Side-chain replacements in a minibinder against a type II RES/Xre antitoxin

The target is the antitoxin of a type II RES/Xre toxin-antitoxin system from the Telluria group.

Target sequence: MVAFAGDTGELIHQMRAGTPVRAIAGVAAKLGVSEEKLFELLRLPECNMNSRIVKDDLLSPTEQDRIYRAEKVLEKALAVLEDRDAARTWLRQSNRSIGGEAPLELLDTEVGYELVMDTLGRIEYGVIS

Starting binder sequence: SRNYTPEERRIYDIIEKIDDALPGEDVEFSRALLRKLVDRIIERRMPEKREEFEELLEEIFRR

The predicted pose of the binder on its target:
Amino acid sequence: MVAFAGDTGELIHQMRAGTPVRAIAGVAAKLGVSEEKLFELLRLPECNMNSRIVKDDLLSPTEQDRIYRAEKVLEKALAVLEDRDAARTWLRQSNRSIGGEAPLELLDTEVGYELVMDTLGRIEYGVIS
Amino acid sequence: SRNYTPEERRIYDIIEKIDDALPGEDVEFSRALLRKLVDRIIERRMPEKREEFEELLEEIFRR
Repeated sequence: MVAFAGDTGELIHQMRAGTPVRAIAGVAAKLGVSEEKLFELLRLPECNMNSRIVKDDLLSPTEQDRIYRAEKVLEKALAVLEDRDAARTWLRQSNRSIGGEAPLELLDTEVGYELVMDTLGRIEYGVIS
Repeated sequence: SRNYTPEERRIYDIIEKIDDALPGEDVEFSRALLRKLVDRIIERRMPEKREEFEELLEEIFRR
């Protein structure tokens, strides 16, 4: 048995415990969008966020998954583009190489998420190769 | 349109691949970002070739 140390073990614990709804504000701020716009882009049903925040509710499994993907693609875009405003814009604007939708709009499926990450990888390959 | 050297063709292909990954709706955003990324590639990978690429870069980034 291998002892866990570092971020991976902590992430597994956090995901099993659930993510508080109040975390959405931080993610939306990082992406430069309102919480309502974030849910629209991620194809999540609009929820009563004010009530849920007051109650300290957890995100649903679907909400948690798509929010996690949004954080991961933002992290990758920041690393590749090295420009916060460019990363935000790239994630929000329609892009032909991924079917004419915004990258954030593709995170409702695993295939869409993989396509976004692959597209950023193509940019990364040009920069570091 | 002119004949490109093998190195010009290589950088041109890289530039096109990156450009295909950028949004198409905001031309000014996409061109500014592409220019930044290309400058970064040249600076990090082939700074000694920047003068060699100047004519090609001028062609690509003209309006």

All structures and binding outcomes described here are computational predictions rather than measurements.

For binding to the target, the binder replacement A21G is predicted to be harmful. A21, in helix 1, hydrogen-bonds through its backbone to target W90 and N95 and rests against target I123. Glycine keeps the hydrogen bonds but loses the I123 contact. The cost probably comes from this missing packing, perhaps together with the greater flexibility of glycine in a helix.

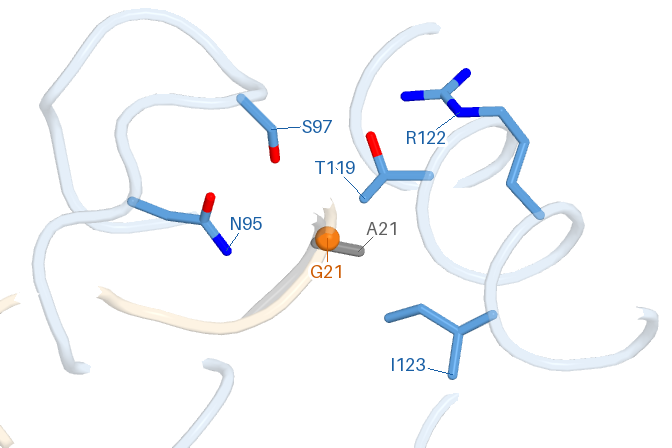
A21G is shown with target N95, S97, T119, R122 and I123, with the old side chain gray, the new one orange and target residues blue. These views use one predicted model apiece and draw its polar contacts as dashes; the discussion ignores those that don't recur across predictions.

Adding A21T to the starting binder should make binding no different. Threonine preserves the contacts of alanine and also reaches target T119, while binder R45 gains hydrogen bonds to the backbone of target G126 and S129. A slightly larger side chain appears to fit, but the added contacts bring no evident advantage, and the starting design remains the incumbent.

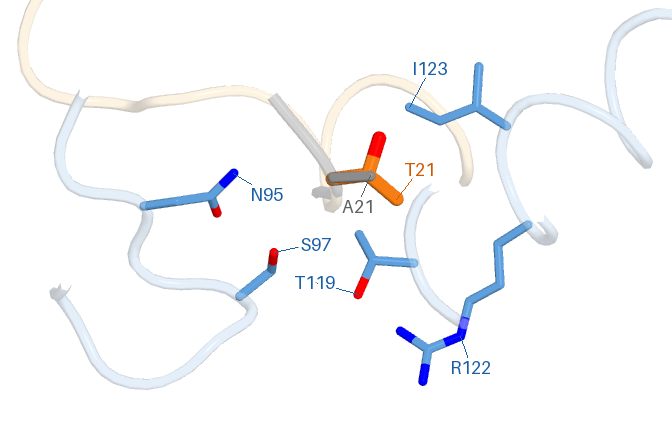
A21T is shown with target N95, S97, T119, R122 and I123.

The D26N mutant is predicted to be a better binder. D26, in the loop after helix 1, only grazes target Q93, whereas asparagine lies against it and forms a hydrogen bond. Elsewhere, binder P23 meets target N95, and binder R45 bonds to the backbone of target V127 and S129. A neutral side chain may settle beside the glutamine more readily than a carboxylate does. D26N is carried forward.

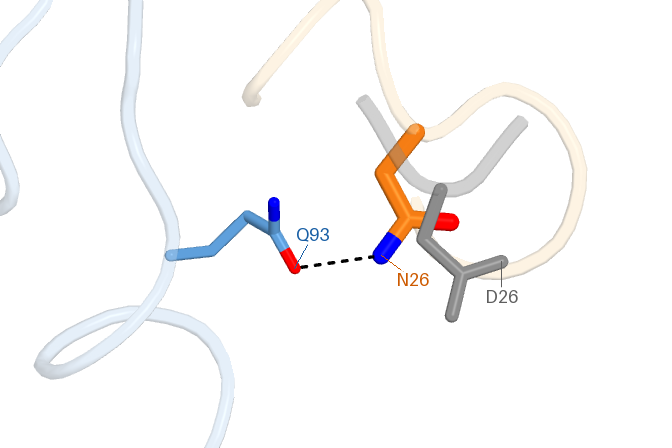
D26N is shown beside target Q93.

For R40F, the prediction is much worse binding. R40, in helix 2, hydrogen-bonds to the backbone of target L81 and lies along target E82. Phenylalanine still touches E82 but cannot donate that bond, and binder I14 and R45 lose contacts with target G126 and V127, respectively. This acidic part of the target seems to suit a positively charged donor better than an aromatic ring.

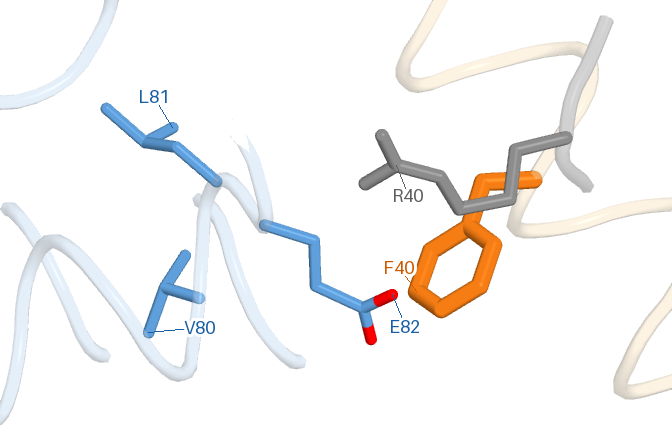
R40F is shown with target V80, L81 and E82.

The combination N26D+R35Q+R45K is computed to harm binding. In the loop, aspartate keeps the hydrogen bond to target Q93 but gives up the packing. In helix 2, position 35 has no lasting target contact either way, and lysine at 45 bonds to the backbone of target I128 instead of V127 and S129. Undoing D26N plausibly contributes, although the effects cannot be separated. The incumbent stands.

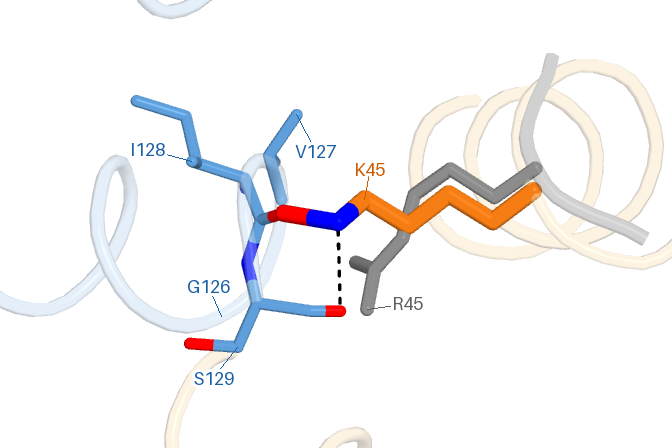
R45K is shown with target G126, V127, I128 and S129.

Adding F29E to the incumbent is expected to make binding far weaker. F29, in helix 2, covers target A86, T89 and W90, while glutamate merely brushes target T89 and Q93. Binder N26 also loses its hold on Q93, and binder P23 moves from target N95 to W90. The likely difficulty is a negative charge beside a largely nonpolar patch, along with the disturbance of the neighboring loop.

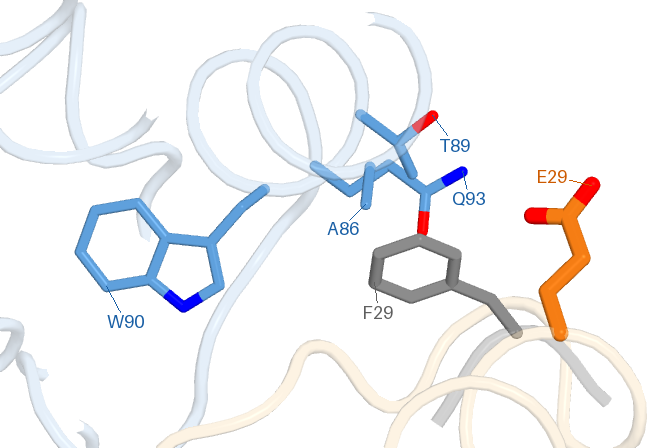
F29E is shown with target A86, T89, W90 and Q93.

The D20L+E25R+L33I mutant is modelled as a much worse binder. Position 20, in helix 1, stays marginally in touch with target S97. In the loop, E25 lies against target R96, so arginine there brings like charges together. In helix 2, isoleucine at 33 retains target A86 but loses L81. Repulsion and poorer packing are both credible causes, though neither is isolated, and none of these replacements is kept.

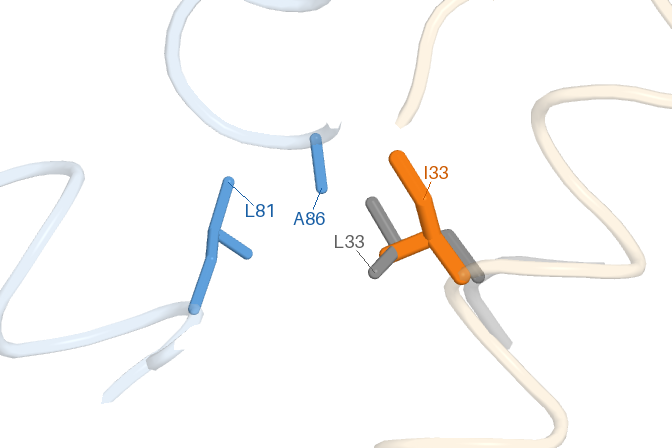
L33I is shown with target L81 and A86.

For R35H, the expectation is no change in binding. Neither arginine nor histidine at this helix 2 position makes a persistent contact with the target, which probably explains why a change of size and charge matters so little. The incumbent keeps R35.

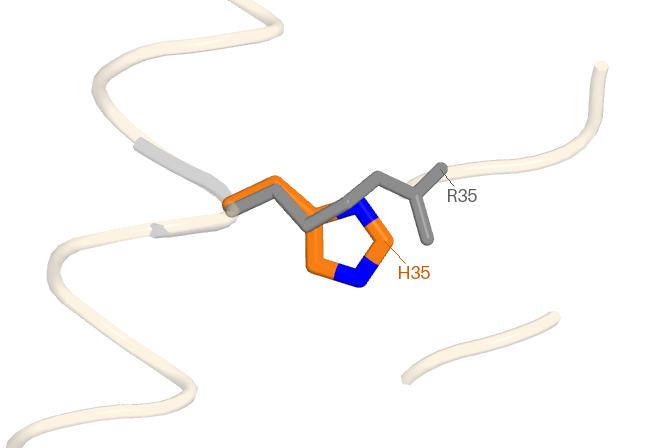
R35H is shown with no target residue near enough to be drawn.

For binding to the target, R10E+V27P+R62N is predicted to be inconsequential. Glutamate at 10, in helix 1, gives up the hydrogen bond from arginine to the backbone of target S129. Positions 27 and 62, in helices 2 and 3, have no stable contact before or after. Binder E25 gains contacts with target S94 and N95, so the lost bond may be either unimportant or offset. The set is not adopted.

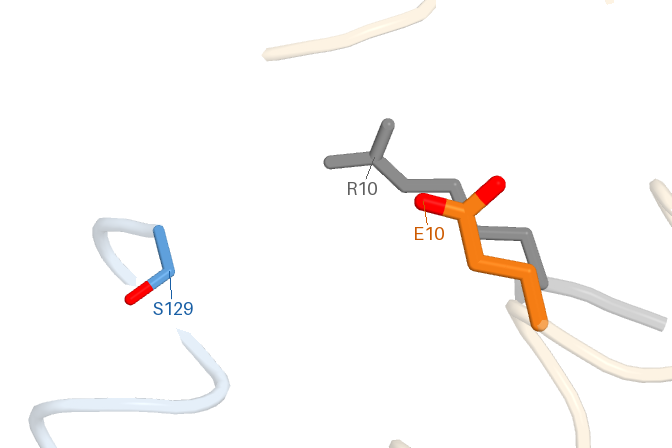
R10E is shown beside target S129.

Adding I14R+G24D+R45Q is expected to make binding tighter. In helix 1, I14 simply touches target G126, whereas arginine hydrogen-bonds to the backbone of target G126, V127 and S129. In the loop, aspartate at 24 forms a salt bridge with target R96 and bonds to its backbone, where glycine had no lasting contact. Glutamine at 45 retains only the bond to target V127, a residue that binder I18 now also touches. Arginine is well suited to the free carbonyls at the end of a target helix, but this mutant alone cannot assign the credit. All three replacements enter the incumbent.

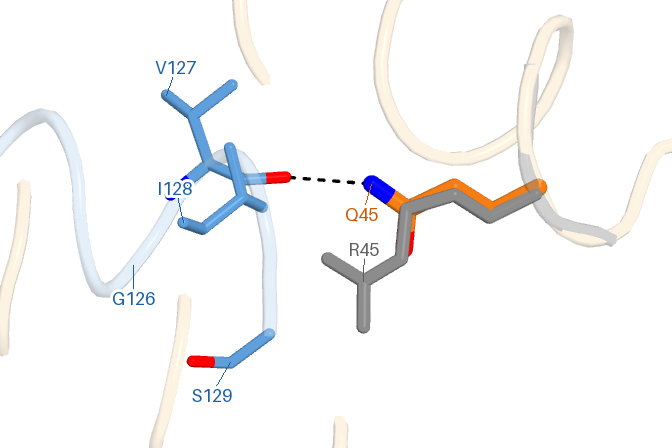
R45Q is shown with target G126, V127, I128 and S129.

The E25G mutant is computed to be a neutral change. In the current incumbent, loop residue E25 has no persistent target contact, and glycine introduces a hydrogen bond between its own backbone and that of target S94. Added loop flexibility may cancel whatever this bond provides. E25 is retained.

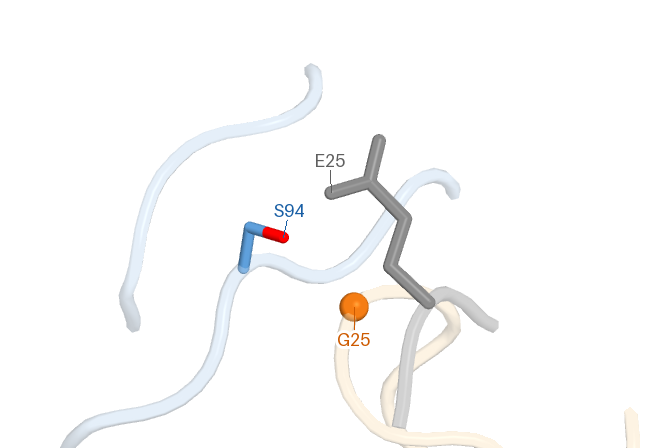
E25G is shown beside target S94.

For F29A, the prediction is essentially unchanged binding. Alanine forfeits the contacts of the ring with target A86, T89 and W90, and binder N26 and L33 lose some packing, while binder D24 and E25 gain hydrogen bonds to target S94. The loop may be compensating. Although the incumbent has changed since F29E, the contrast suggests that introducing a charge costs more than removing the ring. F29 stays.

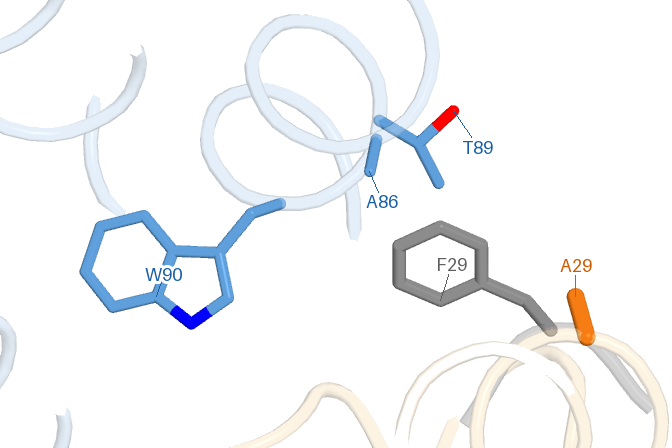
F29A is shown with target A86, T89 and W90.

The replacement I18T is predicted to be very harmful to binding. I18, in helix 1, sits against target G126 and V127, and the smaller, polar threonine holds neither. The binder shifts on the target, bringing its L37 onto target I123 and its I41 onto target G126, while its R14 loses the bond to V127. Isoleucine thus appears to be a hydrophobic anchor that positions the binder.

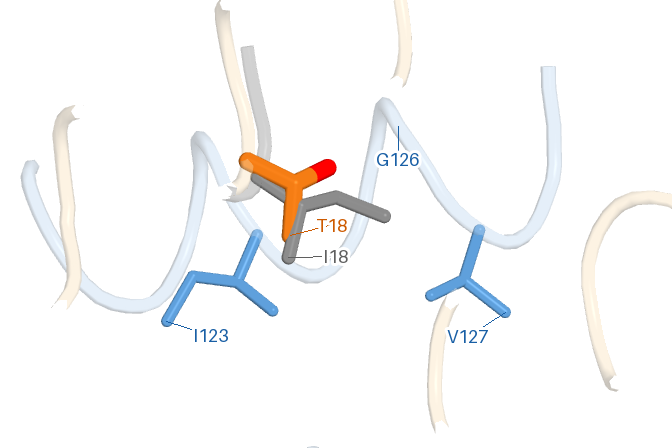
I18T is shown with target I123, G126 and V127.

Adding R14L to the incumbent is expected to weaken binding greatly. Leucine touches target G126 but cannot reproduce the hydrogen bonds of arginine to the backbone of target G126, V127 and S129. Binder I18, N26 and F29 also lose packing, and new contacts around the loop do not make up the difference. This supports R14 as an important part of the earlier triple replacement, and it is retained.

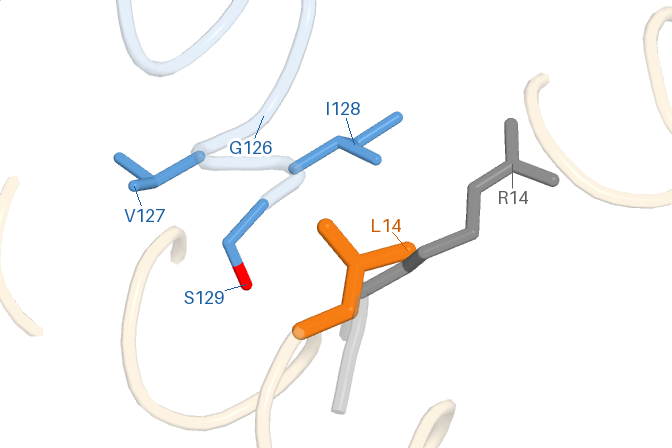
R14L is shown with target G126, V127, I128 and S129.

The I18R mutant is predicted to be a far worse binder. It cannot be placed reliably on the target, so its contacts are unknown. A long, charged side chain presumably fits poorly where isoleucine meets target G126 and V127. Together with I18T, this points to a need for nonpolar bulk at position 18.

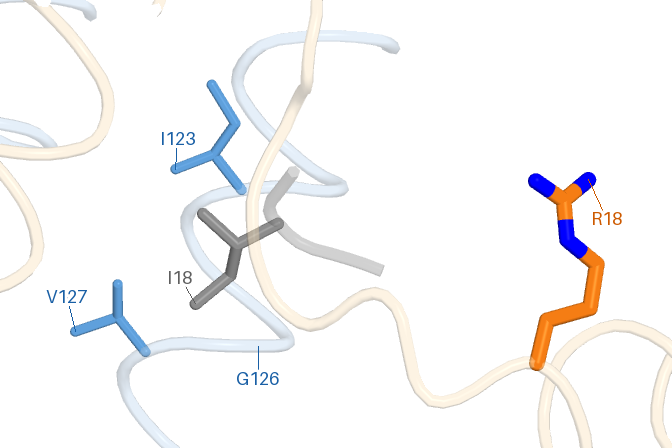
I18R is laid onto the earlier design's pose, with target I123, G126 and V127.

For N26M, the computed outcome is little or no change in binding. In this incumbent N26 lies against target Q93 without a steady hydrogen bond. Methionine keeps that contact and extends to target T89, while binder F29 loses target W90. The result fits the idea that neutral packing against Q93 matters more than the amide itself. N26 remains.

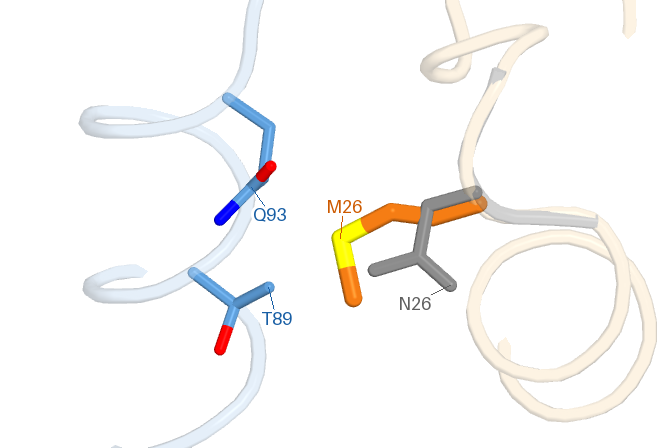
N26M is shown with target T89 and Q93.

For binding to the target, D24A is predicted to be beneficial. Alanine surrenders both the salt bridge and the hydrogen bond to target R96, which it hardly reaches. However, binder E25 now rests on target N95 and bonds to its backbone, and binder P23 moves from target W90 to N95. The loop may seat better as a whole, and the charge pair may have repaid little of its desolvation cost. D24A is carried forward.

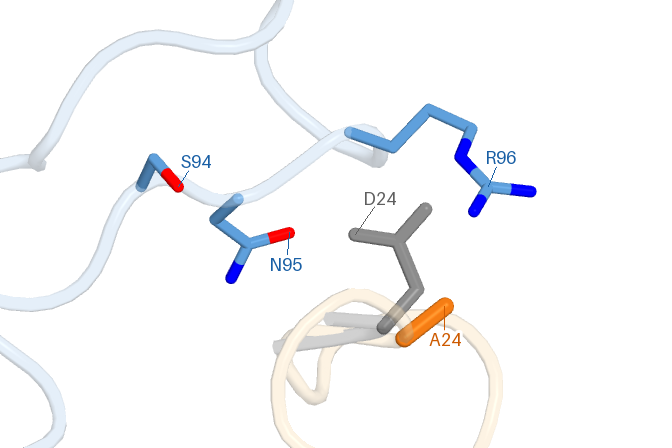
D24A is shown with target S94, N95 and R96.

Adding A21W+L22H+N26Y is expected to make binding much weaker, and no dependable bound arrangement emerges. In the incumbent, A21 sits against target I123, loop residue L22 skims target W90, N95 and I123, and N26 hydrogen-bonds to target Q93. Crowding by tryptophan in the space of an alanine is a plausible cause, but the other replacements may share the responsibility. None is kept.

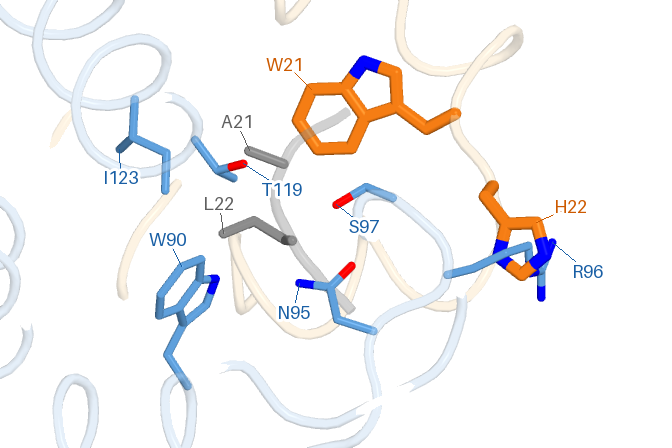
A21W and L22H are laid onto the earlier design's pose, with target W90, N95, R96, S97, T119 and I123.

The best design overall differs from the start by I14R+G24A+D26N+R45Q. It is predicted to bind far better than the starting binder, and its interface is modelled with confidence.

Final binder sequence: SRNYTPEERRIYDRIEKIDDALPAENVEFSRALLRKLVDRIIERQMPEKREEFEELLEEIFRR

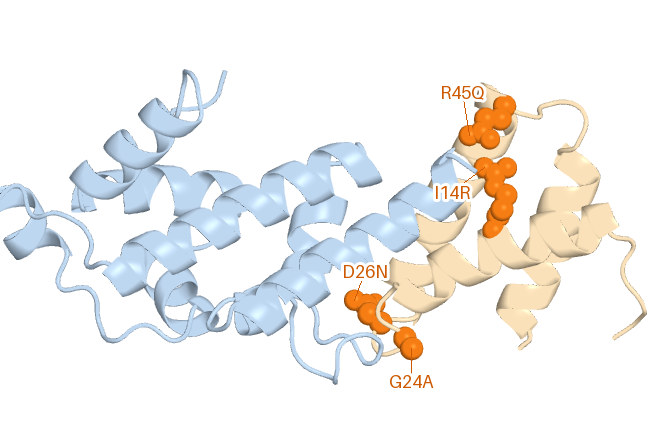
The final complex is shown with the target pale blue, the binder pale orange and the side chains that differ from the start as orange spheres.

The predictions favor a binder that holds the C-terminal end of the target through both hydrogen bonds and hydrophobic packing. Arginine at binder position 14 engages the backbone of target G126, V127 and S129, while isoleucine at 18 rests on G126 and V127, with binder I41 and Q45 also meeting V127. Position 21 suits a small side chain, alanine or threonine, that reaches target I123 while its backbone bonds to target W90 and N95. Along helix 2, arginine at 40 is favored for bonding to the backbone of target L81 and E82. Around it, binder L33 and L37 cover L81, and binder K36 and R44 pair with target D83 and E82, although none of these four is tested alone.

In the loop, the predictions prefer alanine to aspartate at 24, and an uncharged residue at 26 that can lie against target Q93. Position 35 tolerates histidine, 25 tolerates glycine, and 29 accepts alanine as well as phenylalanine. They disfavor polar or charged residues at 18, hydrophobic substitutes for the arginines at 14 and 40, glycine at 21 and a negative charge at 29. Great bulk at 21 and a positive charge facing target R96 also look unfavorable, though that evidence comes only from combined replacements.